# A strand-pairing minibinder against a PrcB family protein from Nitrosomonas

## Target and site

The target was a protease complex subunit of the PrcB family from Nitrosomonas, and the sequence shown may be a single domain of it.

Target sequence: MKCFFQKILLVMLFTGFSYQNALASDIYSHIVLDLPGRLERTVPWVKIIKTRDEWMQLYDELTTVLSEPDPLPEIDFENFQLIAGGIGVKSTGGNSLLVQGIYEFDHDIVIYILDVTPGAHCSAIAVIDYPMTAFLIRKTEKPLSFHVQQAKIGCVE

The binder was a 68-residue minibinder with two helices and three strands.

Starting binder sequence: SEERLKELVRELQRKLGDKVDIMLEPMKKNDNGEPQYRLVIIDEDGNIDMKVGNDEDIEELLERLLRQ

Folding the sequences together gives this model.
């Protein structure tokens, strides 16, 4: 009963977020950014950045270890906000976060992310990793819902 | 309130057992001055559900999960 109920609950949690406002959903445009570093956070995290000062603070933190970082990239915070987030610490390298899609519903913005990890037979390096991604969306005050699914792929390249 | 959210998180953790990790953290207020929170749920496969919103957004989600 408990194990069966837990599986149903987790499916309903994911399904509930995805279908809560299906009749009003829109595809939400986004632009993925490459960041020059990582934040070494041990648990999943997100930062919602709406001003240049907030962006500069994040950028300074990401580039602390660089001797000659590139100048702060300009972002149009009149129209956009930056979402930066990570999934916490991993004991293997080669993780890649893919933003699969972003959808606007009546009461929230739903963000689907895939954590792509090399398969077990691949030559993954046993290193500490802090996978993260960042992307721009139009400004919103709606709550944000994130769904990160684990995926293993073959060894290409 | 944050205290109410913490109580609901403890109830949900008890209901779901040790197969999931549930975390609640305050975040910076939004542009309307409303307190914001991040709720994170990690299952045994490492899949992550996270919601960022005010205390009412988080409370509604927690209460829905507890009803199931």
């Amino acid at each position: 009963m408990k194990c069966f109920f837990q599986k149903i609950l987790l499916v309903m949690l994911f399904t509930g977020f995805s279908y809560q406002n299906a009749l009003a959903s829109d595809i939400y445009s986004h632009i993925v950014l490459d960041l020059p570093g990582r934040l070494e956070r041990t648990v999943p995290w997100v930062k919602i950045i709406k001003t240049r000062d907030e962006w500069m603070q994040l950028y300074d933190e990401l580039t602390t270890v660089l001797s000659e970082p590139d100048p702060l990239p300009e972002i149009d915070f009149e129209n956009f906000q930056l979402i930066a987030g990570g999934i916490g610490v991993k004991s293997t390298g080669g993780n890649s976060l893919l933003v699969q899609g972003i959808y606007e519903f009546d009461h929230d913005i739903v963000i689907y992310i895939l954590d792509v990890t090399p398969g077990a037979h691949c030559s993954a390096i046993a290193v500490i990793d802090y996978p993260m991604t960042a992307f721009l969306i139009r400004k919103t005050e709606k709550p944000l819902s994130f769904h990160v699914q684990q995926a293993k792929i073959g060894c290409v390249e | 309130s944050e205290e109410r959210l913490k109580e609901l998180v403890r109830e949900l953790q008890r209901k779901l057992g040790d197969k999931v990790d549930i975390m609640l953290e305050p975040m910076k207020k939004n542009d309307n001055g409303e307190p914001q929170y991040r709720l994170v749920i990690i299952d045994e496969d490492g899949n992550i559900d996270m919601k960022v919103g005010n205390d009412e957004d988080i409370e509604e989600l927690l209460e829905r999960l507890l009803r199931q």

Structures and binding outcomes alike were computed, and none of them was measured in an experiment.

The site centred on two target strands. One ran through Leu144 to Gln150, and the other contributed Trp45, Val46 and Ile48. Loop residues Val43, Pro44, Lys50, Asp108, Glu141 and Pro143 surrounded them. In the starting model, the binder's third strand (residues 46 to 52) lay alongside target residues 144 to 150, joined by backbone hydrogen bonds. Binder Ile48 rested among target Pro44, Ile87 and Val148, while Met50 covered target Trp45, Val46 and Phe146. Charged pairs sat at the edges: binder Lys28 with target Glu54, Asp31 with target Lys50, and Lys51 with target Asp108.

Each round applied its substitutions to the reference, meaning the best design so far. A variant became the new reference only if it was predicted to bind better.

## Round 1: Leu16 and Lys51

Glutamine in place of Leu16 was combined with tyrosine in place of Lys51. Leu16, in the first helix, made a backbone hydrogen bond to target Gln6. Lys51, on the third strand, formed a salt bridge with target Asp108 and lay against target Pro143.

The pair was predicted to diminish binding, and the reference was kept. Tyr51 moved onto target Ser145 and His147, while Gln16 held no lasting contact. Tyrosine cannot replace lysine's positive charge beside Asp108, which may explain part of the loss.

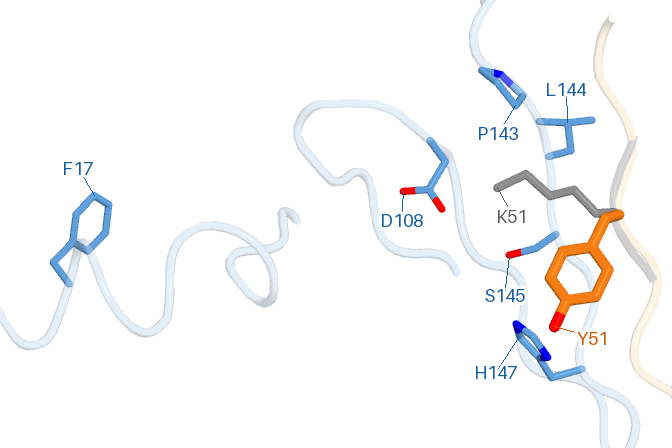
Close-up of tyrosine in place of Lys51 near target Phe17, Asp108, Pro143, Leu144, Ser145 and His147, with the old side chain gray, the new one orange and target residues blue. The close-ups each come from a single predicted structure, whose polar contacts are dashed; the description keeps to bonds found in a majority of the models.

## Round 2: Asp31 and Leu61

This round placed asparagine at Asp31 and isoleucine at Leu61. Asp31, in a loop, formed a salt bridge with target Lys50, although it also sat near the like-charged target Glu141. Leu61, in the second helix, had no lasting target contact.

Predicted affinity fell, so the reference stood. Asn31 only grazed Lys50 and Glu141, while Ile61 gained contact with target Phe14. Neutral asparagine cannot form a salt bridge, and that loss probably outweighed any relief from the repulsion near Glu141.

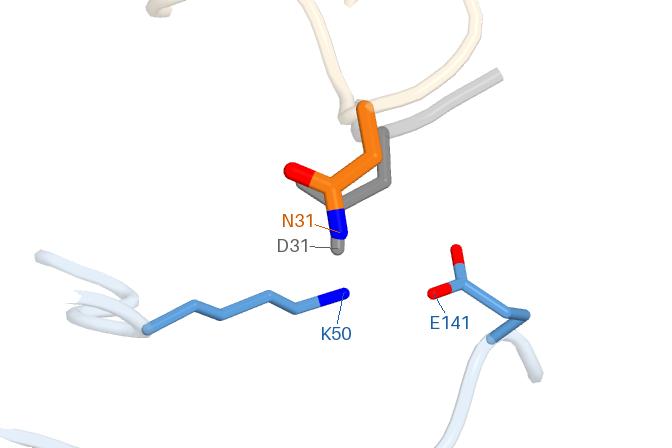
Close-up of asparagine in place of Asp31 near target Lys50 and Glu141.

## Round 3: Leu16 and Lys51

Asparagine replaced Leu16 and isoleucine replaced Lys51. The contacts at stake were those of Round 1: the backbone hydrogen bond to target Gln6, and the lysine's hold on target Asp108 and Pro143.

The combination was predicted to be severely damaging and was dropped. The model gave no reliable placement for this variant, so its contacts cannot be read. Isoleucine, like tyrosine, lacks the positive charge that suits Asp108, but the change at position 16 may have contributed.

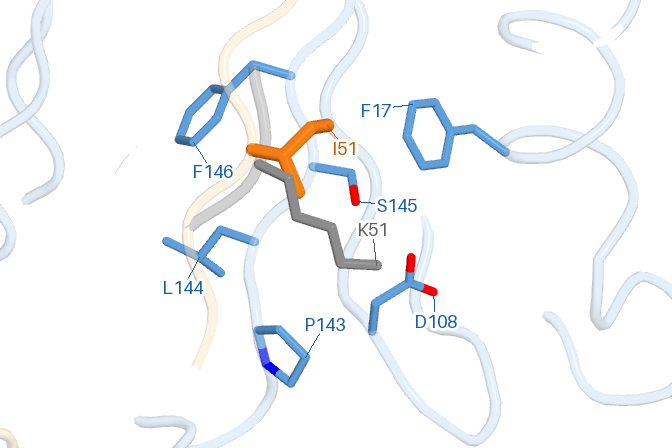
Close-up of isoleucine in place of Lys51, laid onto the earlier design's pose, near target Phe17, Asp108, Pro143, Leu144, Ser145 and Phe146.

## Round 4: Asn32 and Ile48

Here tyrosine took the place of Asn32, and glutamine that of Ile48. Asn32 sat in a loop at the fringe, just brushing target Glu141. Ile48 was central: its side chain lay against target Pro44, Ile87 and Val148, and its backbone paired with Val148.

Predicted affinity fell sharply, and the reference was unchanged. The binder's position could not be modelled with confidence. Glutamine would bring a polar group into a largely nonpolar pocket, a likely cause, though Tyr32 was not tested separately.

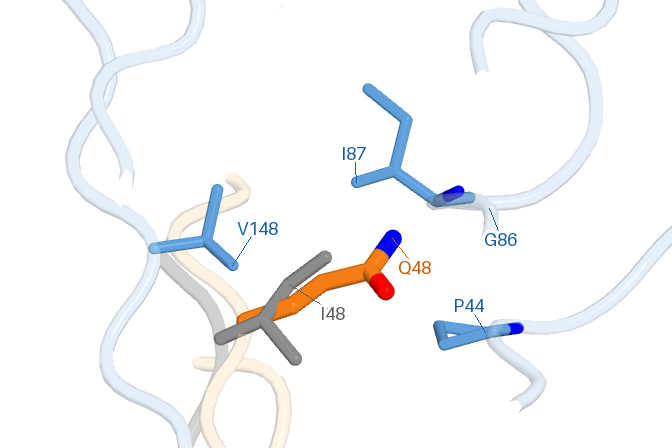
Close-up of glutamine in place of Ile48, laid onto the earlier design's pose, near target Pro44, Gly86, Ile87 and Val148.

## Round 5: Met50 and Arg64

Leucine was substituted for Met50 and histidine for Arg64. Met50 reached target Trp45, Val46 and Phe146, and its backbone paired with Phe146. Arg64, in the second helix, made only slight contact with target Gln20.

The variant was predicted to bind far worse and was set aside. Leu50 kept the backbone pairing and the Phe146 contact but lost Trp45 and Val46, while His64 held nothing steady. Leucine's shorter side chain may not reach as far as methionine's.

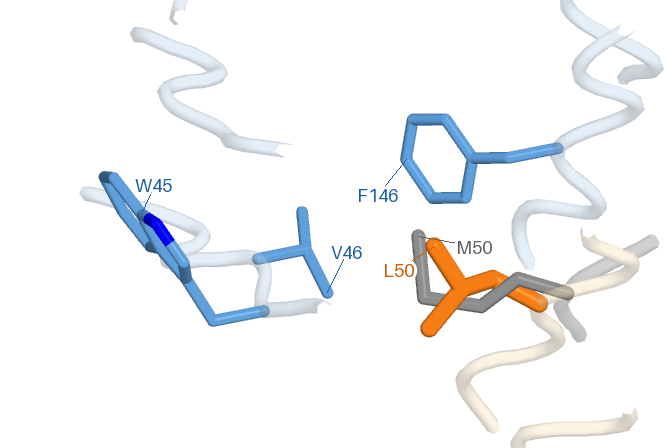
Close-up of leucine in place of Met50 near target Trp45, Val46 and Phe146.

## Round 6: Lys19 and Gly46

The substitutions were arginine in place of Lys19 and leucine in place of Gly46. Lys19, in a loop, lightly touched target Cys3. Gly46 opened the third strand with a backbone hydrogen bond to target Gln150.

These changes were predicted to be strongly damaging, and neither was carried forward. Yet Leu46 kept the hydrogen bond and added side-chain contact with Gln150, Arg19 still touched the target lightly at Lys2, and Lys51 gained a hydrogen bond to target Ser145. The contacts do not explain the drop.

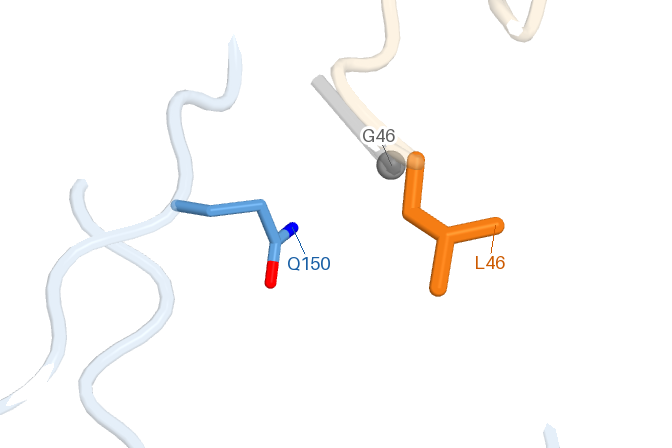
Close-up of leucine in place of Gly46 near target Gln150.

## Round 7: Ile48 and Gln68

Serine in place of Ile48 was tested with phenylalanine in place of Gln68. Ile48 still filled the space between target Pro44, Ile87 and Val148. Gln68, at the binder's end, lay against target Leu9.

A large loss of affinity was predicted, and the reference remained. No dependable pose emerged. Serine is small and polar, so it would probably leave this nonpolar pocket poorly filled; Phe68 cannot be excluded as a contributor.

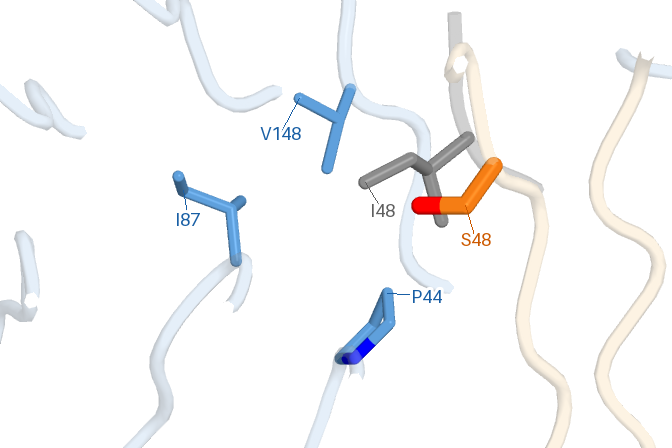
Close-up of serine in place of Ile48 near target Pro44, Ile87 and Val148.

## Round 8: Leu16 and Met27

Arginine replaced Leu16, and glycine replaced Met27. Leu16 contributed its backbone hydrogen bond to target Gln6, while Met27, in a loop, covered part of target Val46.

Binding was predicted to diminish greatly, so both substitutions were discarded. The modelled placement was too uncertain to interpret. Glycine has no side chain to set against Val46, which is a plausible cause, but the two changes were never separated.

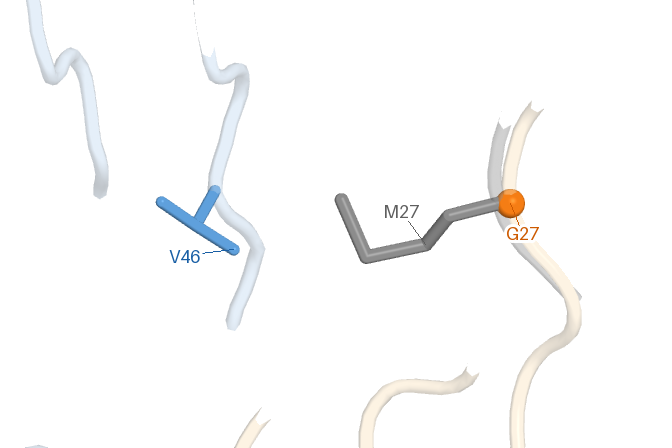
Close-up of glycine in place of Met27, laid onto the earlier design's pose, near target Val46.

## Round 9: Asp43 and Asp45

Phenylalanine took the place of Asp43, and asparagine that of Asp45. Asp43, on the second strand, had no lasting contact with the target. Asp45, in the turn before the third strand, only skimmed target Gln150.

The pair was predicted to boost binding and became the new reference. Neither new residue gained a direct hold. Elsewhere, Arg38 picked up contact with target Val46 and Val52 with target Ile48, while Met50 lost Val46. These small shifts do not clearly account for the gain, nor do they show which substitution mattered.

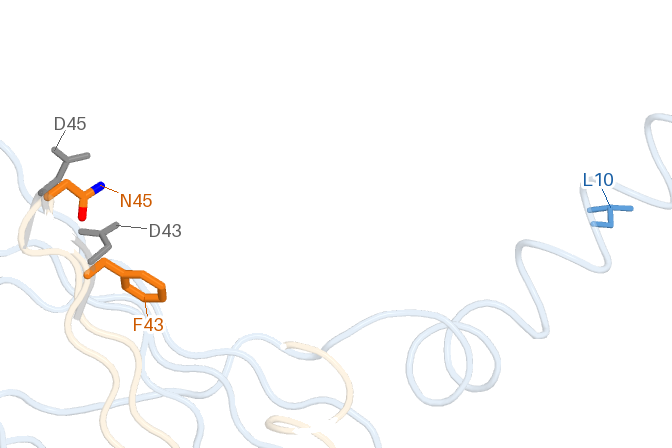
Close-up of asparagine in place of Asp45 and phenylalanine in place of Asp43, with target Leu10 drawn.

## Round 10: Asp57 and Leu61

Phenylalanine in place of Asp57 was joined by valine in place of Leu61. Asp57, in the second helix, lay against target Pro143. Leu61, one turn further along, had no steady target contact.

Predicted affinity rose, and both substitutions were carried forward. Phe57 touched target Asp108 as well as Pro143, Met50 regained Val46, and Lys51 reached target Ser145; Val52 lost Ile48. The larger, nonpolar ring probably covers Pro143 better, though Val61 was not isolated.

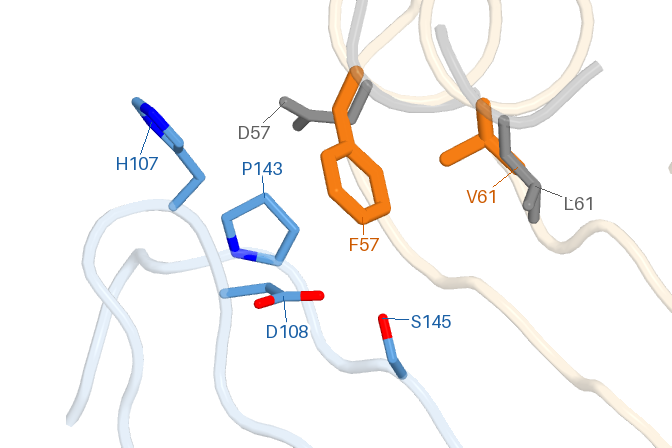
Close-up of phenylalanine in place of Asp57 and valine in place of Leu61 near target His107, Asp108, Pro143 and Ser145.

## Round 11: Ile41 and Asp49

Leucine was placed at Ile41 and histidine at Asp49. Ile41, on the second strand, did not hold the target directly. Asp49, on the third strand, made a hydrogen bond to target His147.

The substitutions were predicted to be tolerated, with no clear change, and the reference was retained. His49 lay against His147 instead of hydrogen bonding to it, and Lys51 gained a hydrogen bond to the same residue. One favorable contact probably stood in for another.

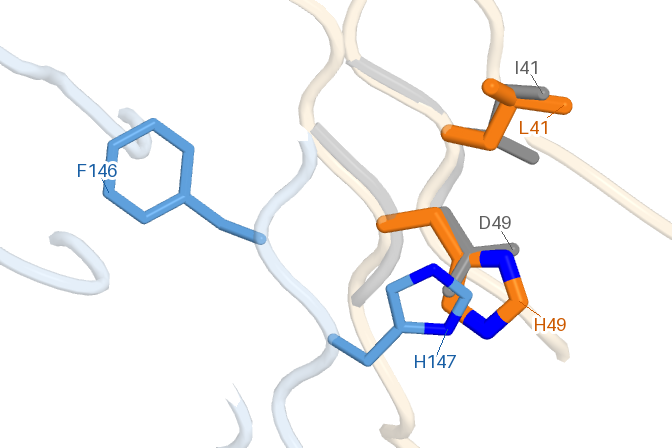
Close-up of histidine in place of Asp49 and leucine in place of Ile41 near target Phe146 and His147.

## Round 12: Asn45 and Phe57

Aspartate returned in place of Asn45, alongside serine in place of Phe57. Asn45 made only slight contact with target Gln150, whereas Phe57 covered target Asp108 and Pro143.

The variant was predicted to bind far more weakly, leaving the reference as it was. Its pose could not be trusted. Serine is much smaller than phenylalanine and would cover little of Pro143, a likely factor, but the returning charge at position 45 may also have mattered.

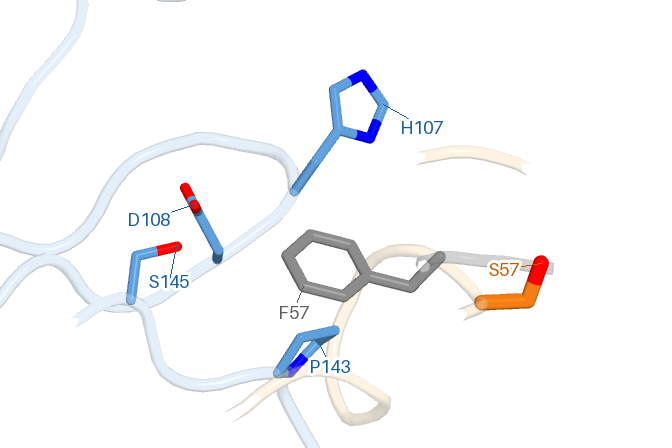
Close-up of serine in place of Phe57, laid onto the earlier design's pose, near target His107, Asp108, Pro143 and Ser145.

## Round 13: Val9 and Arg38

Alanine replaced Val9 and leucine replaced Arg38. Val9, in the first helix, had no steady target contact. Arg38, on the second strand, rested against target Val46.

The pair was predicted to be advantageous and became the reference. Leu38 lay against both Trp45 and Val46 of the target, and Val52 also gained Val46, while Met50 gave up Trp45. An uncharged side chain probably suits this nonpolar patch better than arginine, although Ala9 came along with it.

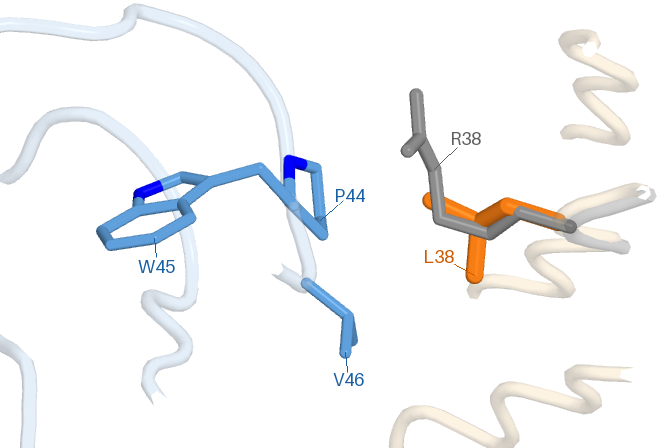
Close-up of leucine in place of Arg38 near target Pro44, Trp45 and Val46.

## Round 14: Leu38 and Gly53

This round tried proline in place of Leu38 and leucine in place of Gly53. Leu38 covered target Trp45 and Val46. Gly53, at the end of the third strand, just met target Pro143.

Predicted affinity dropped steeply, and the reference held. The model did not yield a believable position for the binder. Proline fits poorly within a strand because its backbone nitrogen has no hydrogen to share, so it may have disturbed the fold; Leu53 remains a possible contributor.

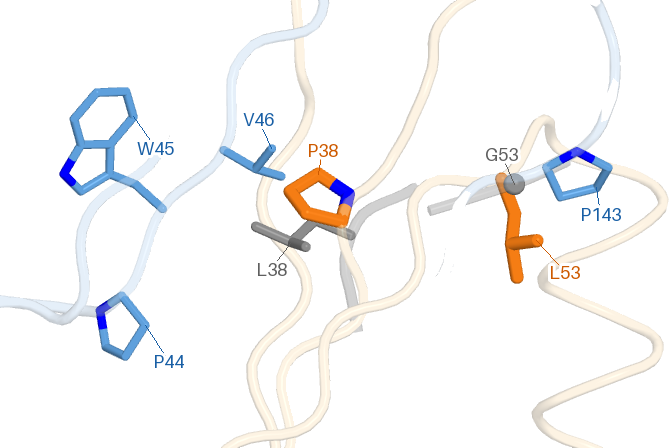
Close-up of proline in place of Leu38 and leucine in place of Gly53 near target Pro44, Trp45, Val46 and Pro143.

## Round 15: Leu38 and Phe57

Glutamine was substituted for Leu38 and aspartate for Phe57. The first residue lay on target Trp45 and Val46, the second on target Asp108 and Pro143.

Predicted binding was essentially unchanged, and the reference was not replaced. The side chain of Gln38 made a hydrogen bond to the backbone of Val46. Asp57 kept Pro143, Met50 regained Trp45, and Lys51 recovered its salt bridge with Asp108. These new polar contacts may have offset the lost nonpolar ones.

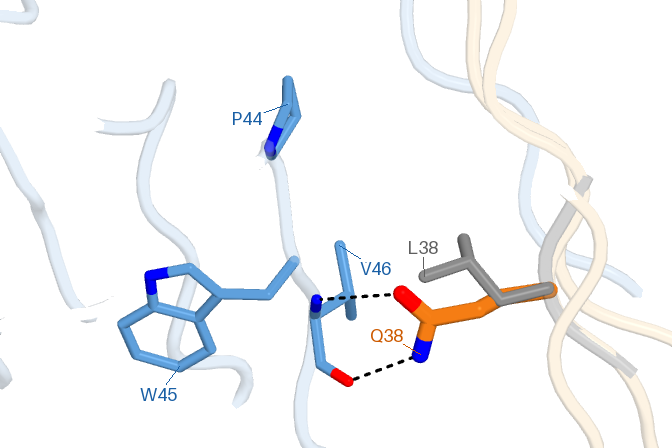
Close-up of glutamine in place of Leu38 near target Pro44, Trp45 and Val46.

## Round 16: Met23 and Asp49

Glutamine in place of Met23 was paired with histidine in place of Asp49. Met23, on the first strand, lay against target Val43, and Asp49 was hydrogen bonded to target His147.

Both were predicted to be tolerated, with little net effect, so the reference carried on. Gln23 still covered Val43, and His49 again rested against His147. The preserved contacts fit the neutral result.

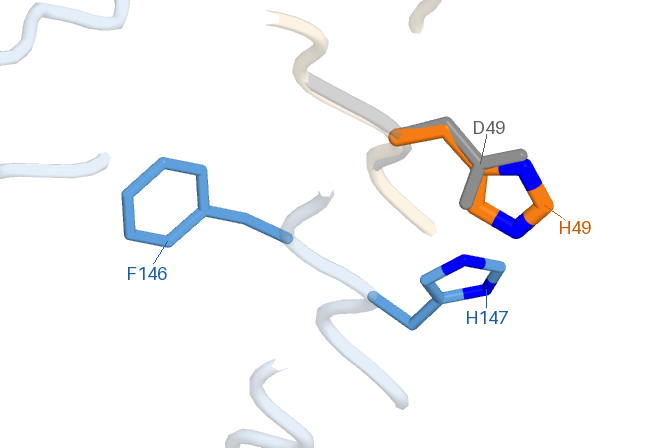
Close-up of histidine in place of Asp49 near target Phe146 and His147.

## Round 17: Asn45 and Met50

Aspartate was put back at Asn45, and threonine replaced Met50. Asn45 touched target Gln150 only lightly. Met50 covered target Val46 and Phe146 and paired with Phe146 through its backbone.

The combination was predicted to diminish binding and was rejected. Thr50 kept the pairing and the Phe146 contact but lost Val46, and Leu38 lost Trp45. Threonine's shorter side chain probably covers less nonpolar surface, though Asp45 may share the blame.

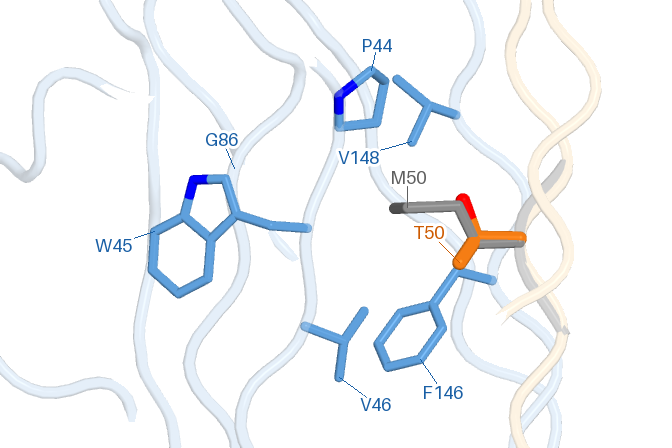
Close-up of threonine in place of Met50 near target Pro44, Trp45, Val46, Gly86, Phe146 and Val148.

## Round 18: Asn30 and Phe57

Histidine took the place of Asn30, and methionine that of Phe57. Asn30, in a loop, made marginal contact with target Glu141. Phe57 lay against target Asp108 and Pro143.

The variant was predicted to bind less well and was not adopted. His30 gained a hydrogen bond to Glu141, but Met57 kept only Pro143. Asp31, Lys51 and Val52 also lost contacts with target Glu141, Ser145 and Val46, respectively. Losing the aromatic ring may have mattered, but the effects of the two substitutions cannot be separated.

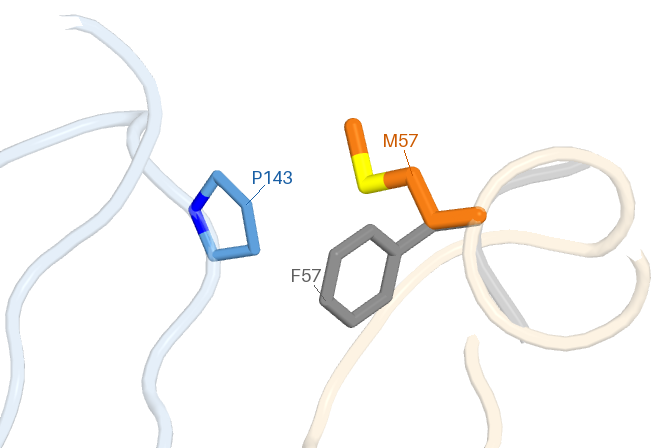
Close-up of methionine in place of Phe57 near target Pro143, with the old binder laid onto the new pose.

## Final design

The design from Round 13 remained the best. It carried six substitutions relative to the start: Ala9, Leu38, Phe43, Asn45, Phe57 and Val61. It was predicted to bind far better than the starting design, with a confidently modelled interface.

Final binder sequence: SEERLKELARELQRKLGDKVDIMLEPMKKNDNGEPQYLLVIIFENGNIDMKVGNDEFIEEVLERLLRQ

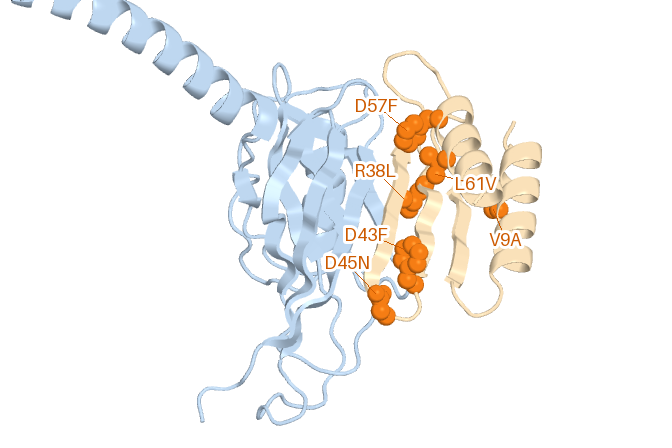
The whole final complex, with the target pale blue, the binder pale orange and the side chains that differ from the start shown as orange spheres.

## What this target wants from a binder

The predictions favor a binder strand paired with target residues 144 to 150, with nonpolar side chains facing the target's Pro44, Val46, Ile87, Phe146 and Val148. Position 48 had the most consistent support: isoleucine suited its pocket, and both polar replacements came with large predicted losses. At position 50, methionine was favored over the shorter leucine and threonine. Position 38 favored an uncharged side chain, either leucine or a hydrogen-bonding glutamine, while proline there is best avoided.

At the edges, charge and size mattered more. Lysine at 51 was favored near target Asp108 and Ser145, and aspartate at 31 opposite target Lys50. Phenylalanine at 57 suited target Pro143; serine and methionine accompanied losses, yet aspartate was tolerated alongside Gln38. Position 49 accepted aspartate or histidine beside target His147, and position 23 accepted methionine or glutamine. Glycine was favored at 46, for reasons the contacts do not show, and replacing Met27 with glycine looked risky.

Every round changed two residues at once, so most of these preferences remain provisional. The benefit of Phe43 with Asn45 is the least explained, as neither gained a firm contact with the target.